Nanobody substitutions against a polymorphic toxin type 30 domain

The target was a polymorphic toxin type 30 domain-containing protein from Actinomycetes.

Target sequence: MRALKPDPNGGAQKGIEYKRKDPETGNTVRLRVHDKDGTAPEGSNAANGDVYRISIGGRYQDEAGNLYHRQVHNPNSPNYNAAAANRTHIPWPSQHPLPY

Starting nanobody, numbered sequentially like the target: EVQLQASGGGLVQAGGSLRLSCAASGRTYSIFNMAWFRQAPGKEREFVTAINIIGSVLSYTDSVKGRFTISRDNAKNTVYLEMNSLKPEDTAVYYCATSLKVFPRNPRDPEKYQYWGQGTQVTVSS

All structures and outcomes were predicted computationally, and none was tested experimentally.

The mutant T28→V + S56→R + V102→I gave a large predicted loss, with no reliable binding mode. In the starting design, binder T28 (CDR1) hydrogen-bonded to target R20, S56 (CDR2) grazed target W92, and V102 (CDR3) rested against target L31 and Y52. Losing the threonine hydroxyl or crowding either other site could have been responsible.

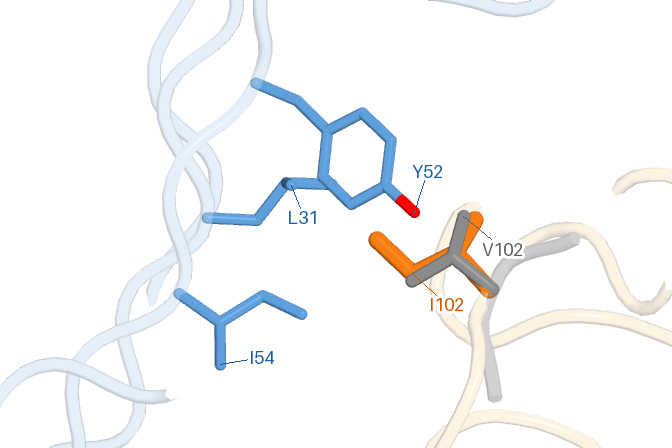
V102→I beside target L31, Y52 and I54, with the old side chain gray, the new one orange and target residues blue. Only one of the repeated predictions is pictured each time, with dashes for its possible hydrogen bonds; some don't hold up in repeat predictions, and the text doesn't count them.

K101→L, in CDR3, left predicted affinity essentially unchanged. The lysine had hydrogen-bonded to the backbone of target E63, whereas leucine only brushed that loop. Binder V102 gained contact with target I54, and framework N74 lost contact with target Y18. The starting design was retained.

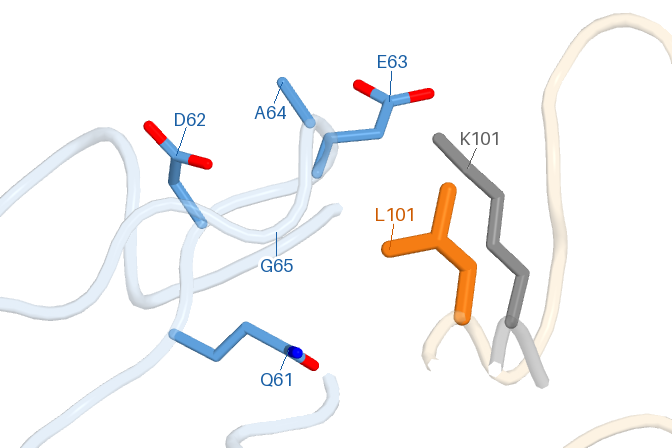
K101→L beside target Q61 through G65.

With I54→W in CDR2, computed binding went down sharply and no dependable complex emerged. The isoleucine had sat against target L31, W92 and P99, a hydrophobic site probably too confined for an indole ring.

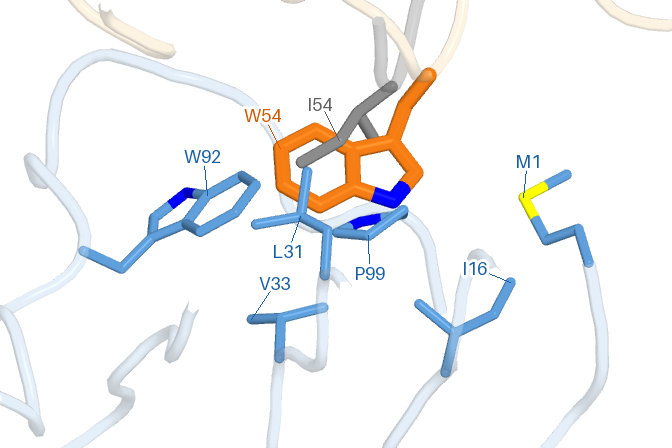
I54→W among target M1, L31, W92 and P99.

I53→W + S56→Y + F103→S was strongly disfavored by the calculation, which could not place the binder reliably. Binder I53 had contacted target Y18, and F103 had lain against target Y52, W92, P93 and H96. Serine could cover little of that ring-rich patch, although the added CDR2 bulk may also have interfered.

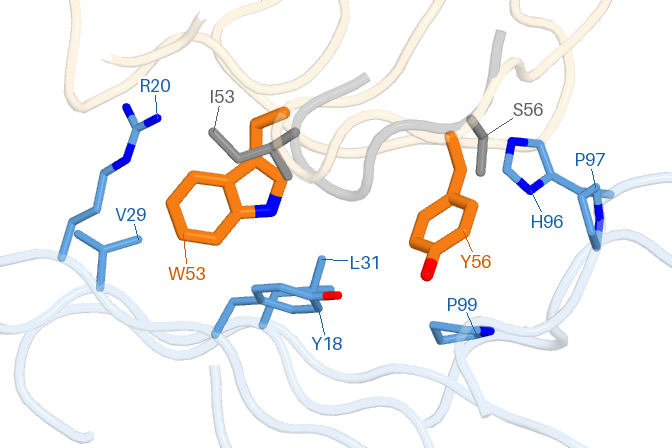
I53→W + S56→Y near target Y18, R20, H96 and P99.

Predicted affinity rose with N33→S, and this mutant became the working design. Neither side chain at this CDR1 position made persistent contact with the target, so the contacts did not explain the gain. An effect on loop shape was possible.

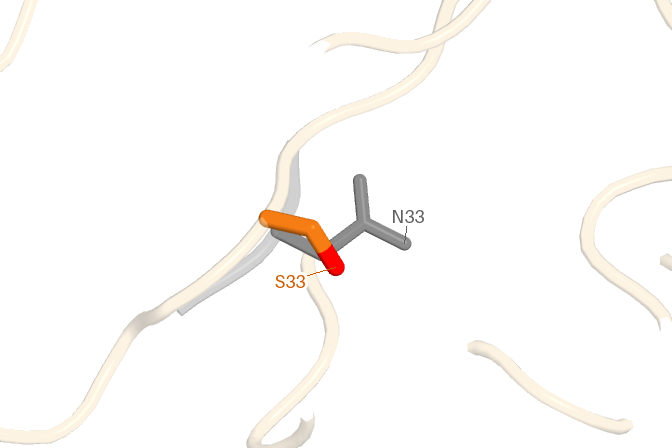
N33→S, with no target residue close enough to be drawn.

S56→G decreased predicted affinity. The serine had only grazed target W92, and glycine made no lasting contact. Because so little contact was lost, added flexibility in CDR2 may have contributed.

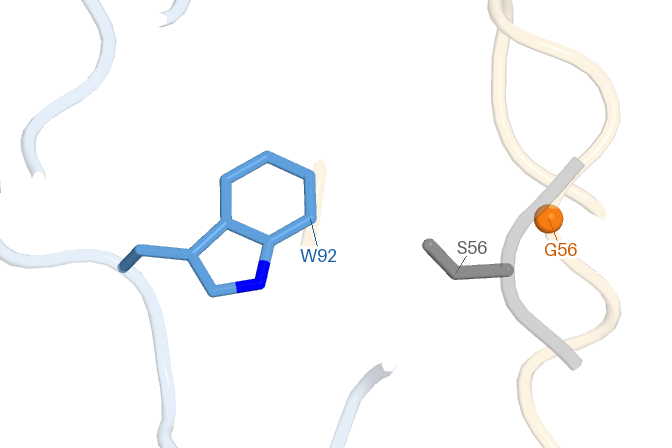
S56→G beside target W92.

A large predicted loss followed Y29→H + S56→W + F103→S, and the binding mode became uncertain. Binder Y29 had lain against target R20, D22 and V29, while F103 had covered the patch around target W92. This was another loss involving serine at 103, but a bulky residue at 56 again accompanied it, so the cause remained unresolved.

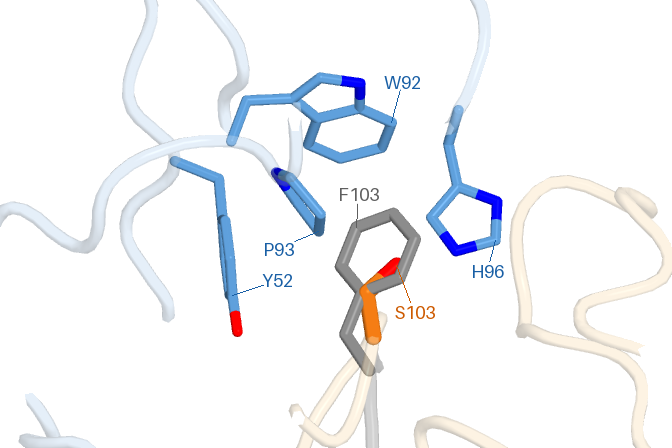
F103→S facing target Y52, W92, P93 and H96.

Computed binding went down for G55→E + R105→K + P110→E. In CDR3, binder R105 had formed a salt bridge with target E63, which lysine did not maintain despite its matching charge. Positions 55 and 110 made no sustained contact before or after, and binder I54 lost contact with target P99. The missing salt bridge was one plausible cause.

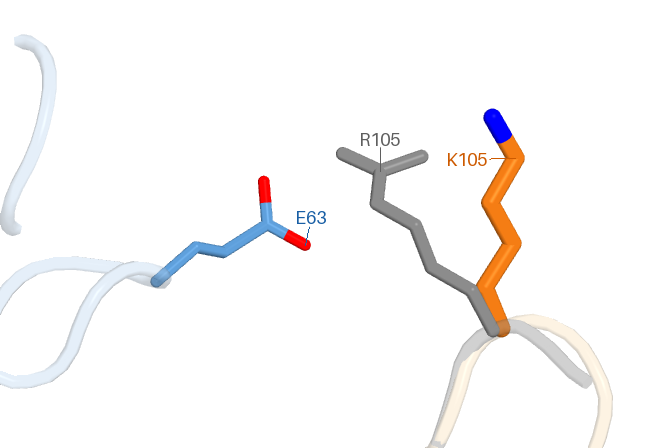
R105→K near target E63.

Y29→D + K101→L + F103→Q increased predicted affinity and became the working design. The binder shifted on the target. Its D29 hydrogen-bonded to target T25 and N27 and contacted D22 and I56, while L101 rested against target E63. Binder Q103 gave up the phenylalanine's contact with target Y52 but kept W92, P93 and H96, adding a hydrogen bond to H96.

Elsewhere in CDR1, the G26 backbone and T28 gained hydrogen bonds to target E24 and D22, respectively, while R27 lost a salt bridge to target E24. Since K101→L alone had been neutral earlier, the new polar side chains were the likelier contributors, though neither was tested alone.

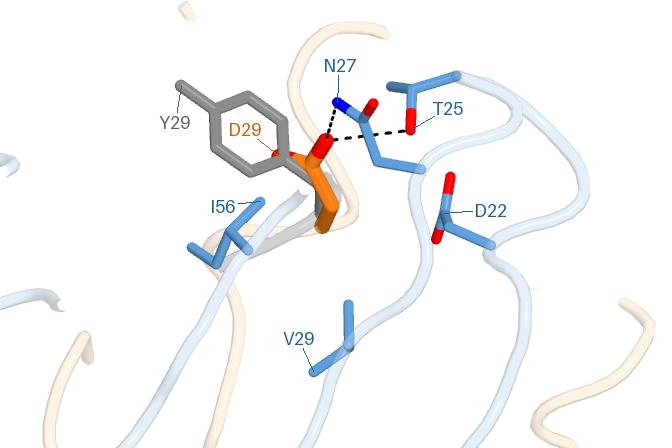
Y29→D near target D22, T25, N27 and I56, with the old binder laid onto the new pose.

Predicted affinity held about level with I54→L + S56→Q + R105→P, which was not carried forward. Binder L54 exchanged target M1 for I16 and L31, keeping Y18 and P99. Binder Q56 reached target W92 and P99 and hydrogen-bonded to the P97 backbone. Binder P105 kept the arginine's contact with target P93 but lacked its backbone hydrogen bond to H96. The added contacts brought no net benefit.

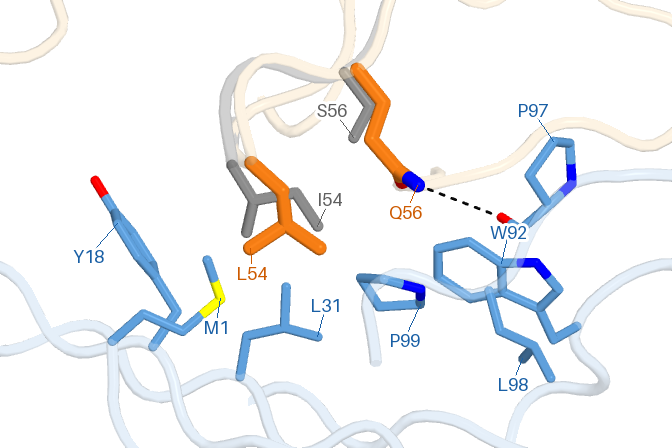
I54→L + S56→Q near target Y18, L31, W92, P97 and P99.

Q103→L alone made predicted affinity fall steeply. Leucine still touched target W92, P93 and H96 but could not hydrogen-bond to H96. Neighboring binder V102 also lost its backbone hydrogen bond to target Y52 and its contact with W92, and a new salt bridge from binder R105 to target E63 did not compensate. In this pose, the glutamine amide appeared to help seat CDR3.

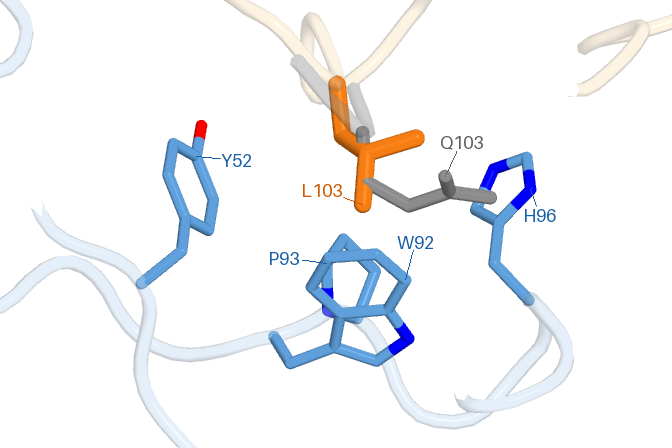
Q103→L against target Y52, W92, P93 and H96.

The calculation strongly disfavored G26→L + L100→E + P104→W and found no credible binding mode. The binder G26 backbone had hydrogen-bonded to target E24, L100 had skimmed the target E63 loop, and P104 had brushed target P93 and H96. Charge repulsion near E63 was possible, as was loop distortion from replacing glycine and proline.

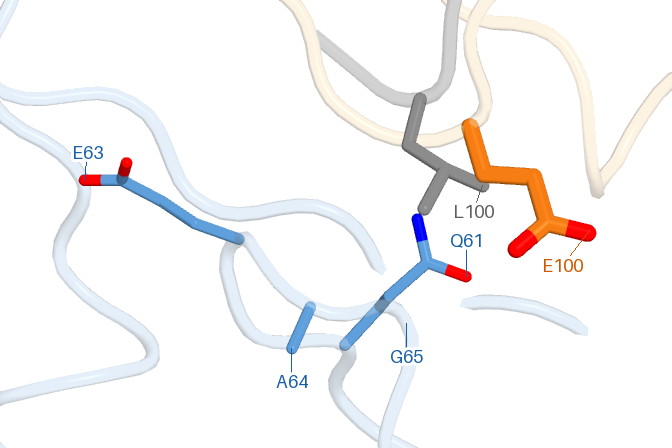
L100→E near target Q61, E63, A64 and G65, with the mutant laid onto the earlier pose.

I31→V + I54→L + R105→P produced a predicted gain and became the working design. Binder position 31 made no persistent contact either way. Binder L54 traded target M1 for L31 while keeping Y18 and P99, and P105 preserved both the contact with target P93 and the backbone hydrogen bond to H96. Binder D29 and S30 gained backbone hydrogen bonds to target D22 and Q61, respectively. The substitutions at 54 and 105 had been neutral alongside S56→Q, so either V31 helped indirectly or Q56 had masked a benefit.

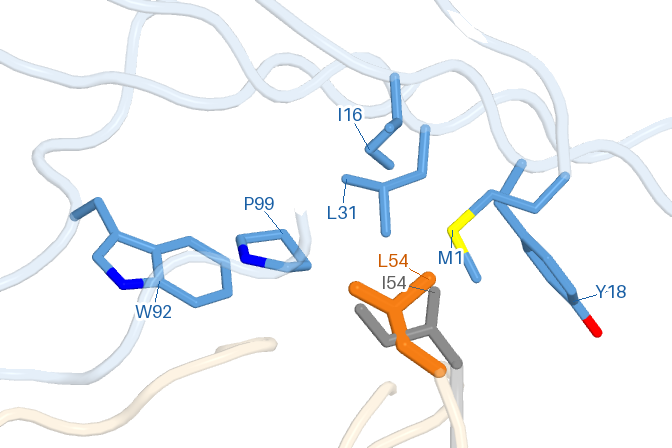
I54→L among target M1, Y18, L31 and P99.

S30→A made no appreciable difference to computed binding, and serine was retained. Both binder residues formed a backbone hydrogen bond with target Q61, suggesting that the hydroxyl was dispensable.

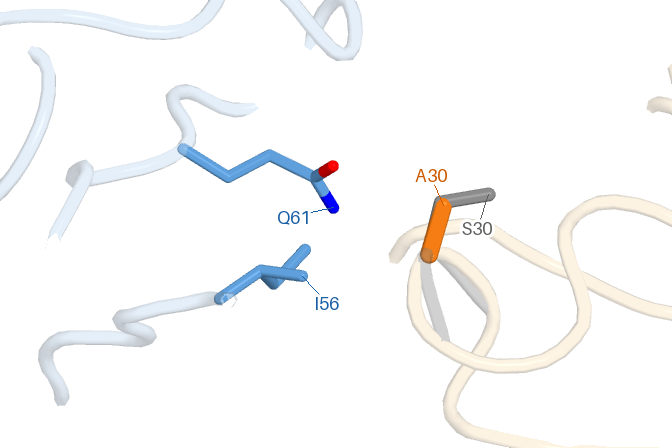
S30→A beside target I56 and Q61.

Predicted affinity decreased greatly with F32→Y + L101→I + P104→W. Binder F32 had contacted target V29, I54 and I56, but tyrosine kept only I54, perhaps because its hydroxyl suited this nonpolar patch poorly. Binder position 101 moved from target E63 to A64, and the bond between binder S30 and target Q61 disappeared. Binder W104 gained a hydrogen bond to target Y52 and contacts with W92, P93 and H96, yet these did not rescue the mutant.

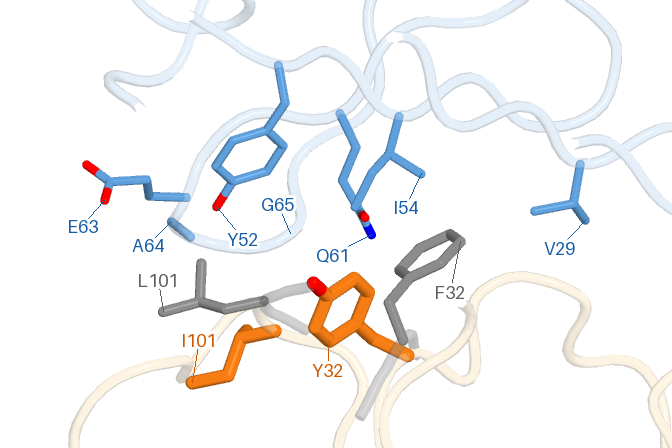
F32→Y + L101→I near target V29, I54, E63 and A64.

For D29→R + L100→N + V102→M, computed binding went far down and no trustworthy complex remained. Binder D29 had hydrogen-bonded to target D22, T25 and N27, L100 had rested on target A64 and G65, and V102 had nestled among target L31, Y52, I54 and W92. Charge reversal, added polarity and a longer side chain could each have upset the respective site.

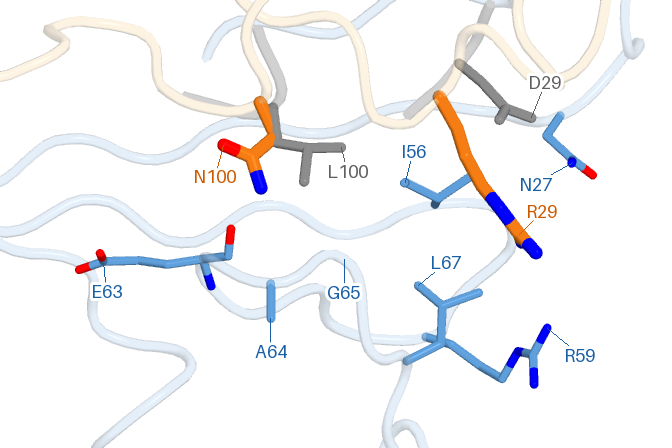
D29→R + L100→N near target N27, I56, A64 and G65, with the mutant laid onto the earlier pose.

T28→I + S30→Q + I53→L gave a large predicted loss. Binder I28 lacked the threonine's hydrogen bond to target D22, bonding instead through its backbone to R20. Binder Q30 still hydrogen-bonded to target Q61, and L53 kept target Y18 but exchanged R20 for L31. Binder D29 lost packing against target T25, and like charges came close: binder D29 to target D22, and binder R72 to target R20. The rearrangement probably introduced repulsion, though no single substitution could be blamed.

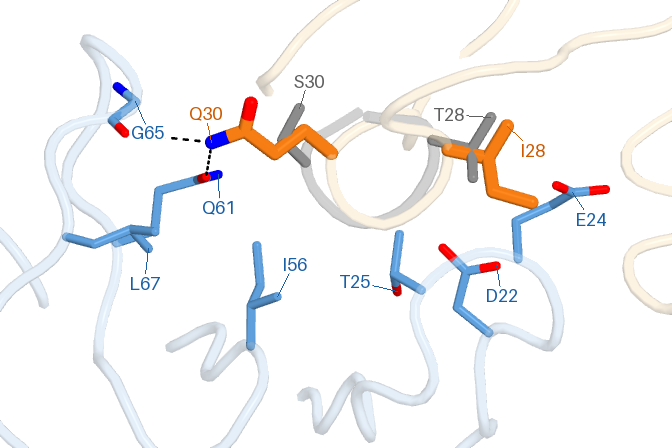
T28→I + S30→Q near target D22, E24, T25 and Q61.

The best design overall carried Y29→D + I31→V + N33→S + I54→L + K101→L + F103→Q + R105→P. Its interface was modeled with confidence, and its predicted affinity was far above that of the starting nanobody.

Final sequence: EVQLQASGGGLVQAGGSLRLSCAASGRTDSVFSMAWFRQAPGKEREFVTAINILGSVLSYTDSVKGRFTISRDNAKNTVYLEMNSLKPEDTAVYYCATSLLVQPPNPRDPEKYQYWGQGTQVTVSS

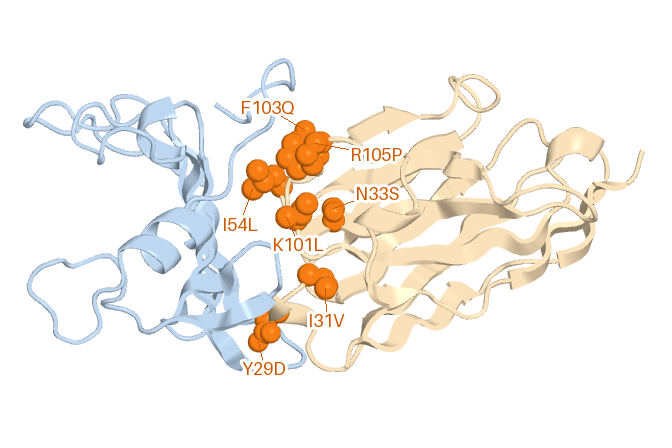
The final complex, with the target pale blue, the binder pale orange and side chains differing from the start as orange spheres.

Overall, the predictions favored short polar side chains at binder 28 and 29, as threonine and aspartate, against the target's D22 to N27 stretch. The hydrophobic surface was matched by binder F32 on target V29, I54 and I56, and by moderately sized aliphatic residues: binder I53 on target Y18, L54 on target L31 and P99, and V102 among target L31, Y52 and W92. Framework N74 and N77 added hydrogen bonds to target R20, and binder L100 and L101 covered the target E63 loop.

The clearest single-residue preferences in the calculations were glutamine over leucine at binder 103, where it hydrogen-bonded to target H96, serine over asparagine at 33, and serine over glycine at 56. Tryptophan at 54 was strongly disfavored. On weaker evidence from combined substitutions, the predictions also argued against aromatic residues or arginine at 56, tryptophan at 104, serine at 103, nonpolar residues at 28, polar residues at 100, larger residues at 102, and like charges near target R20 or D22.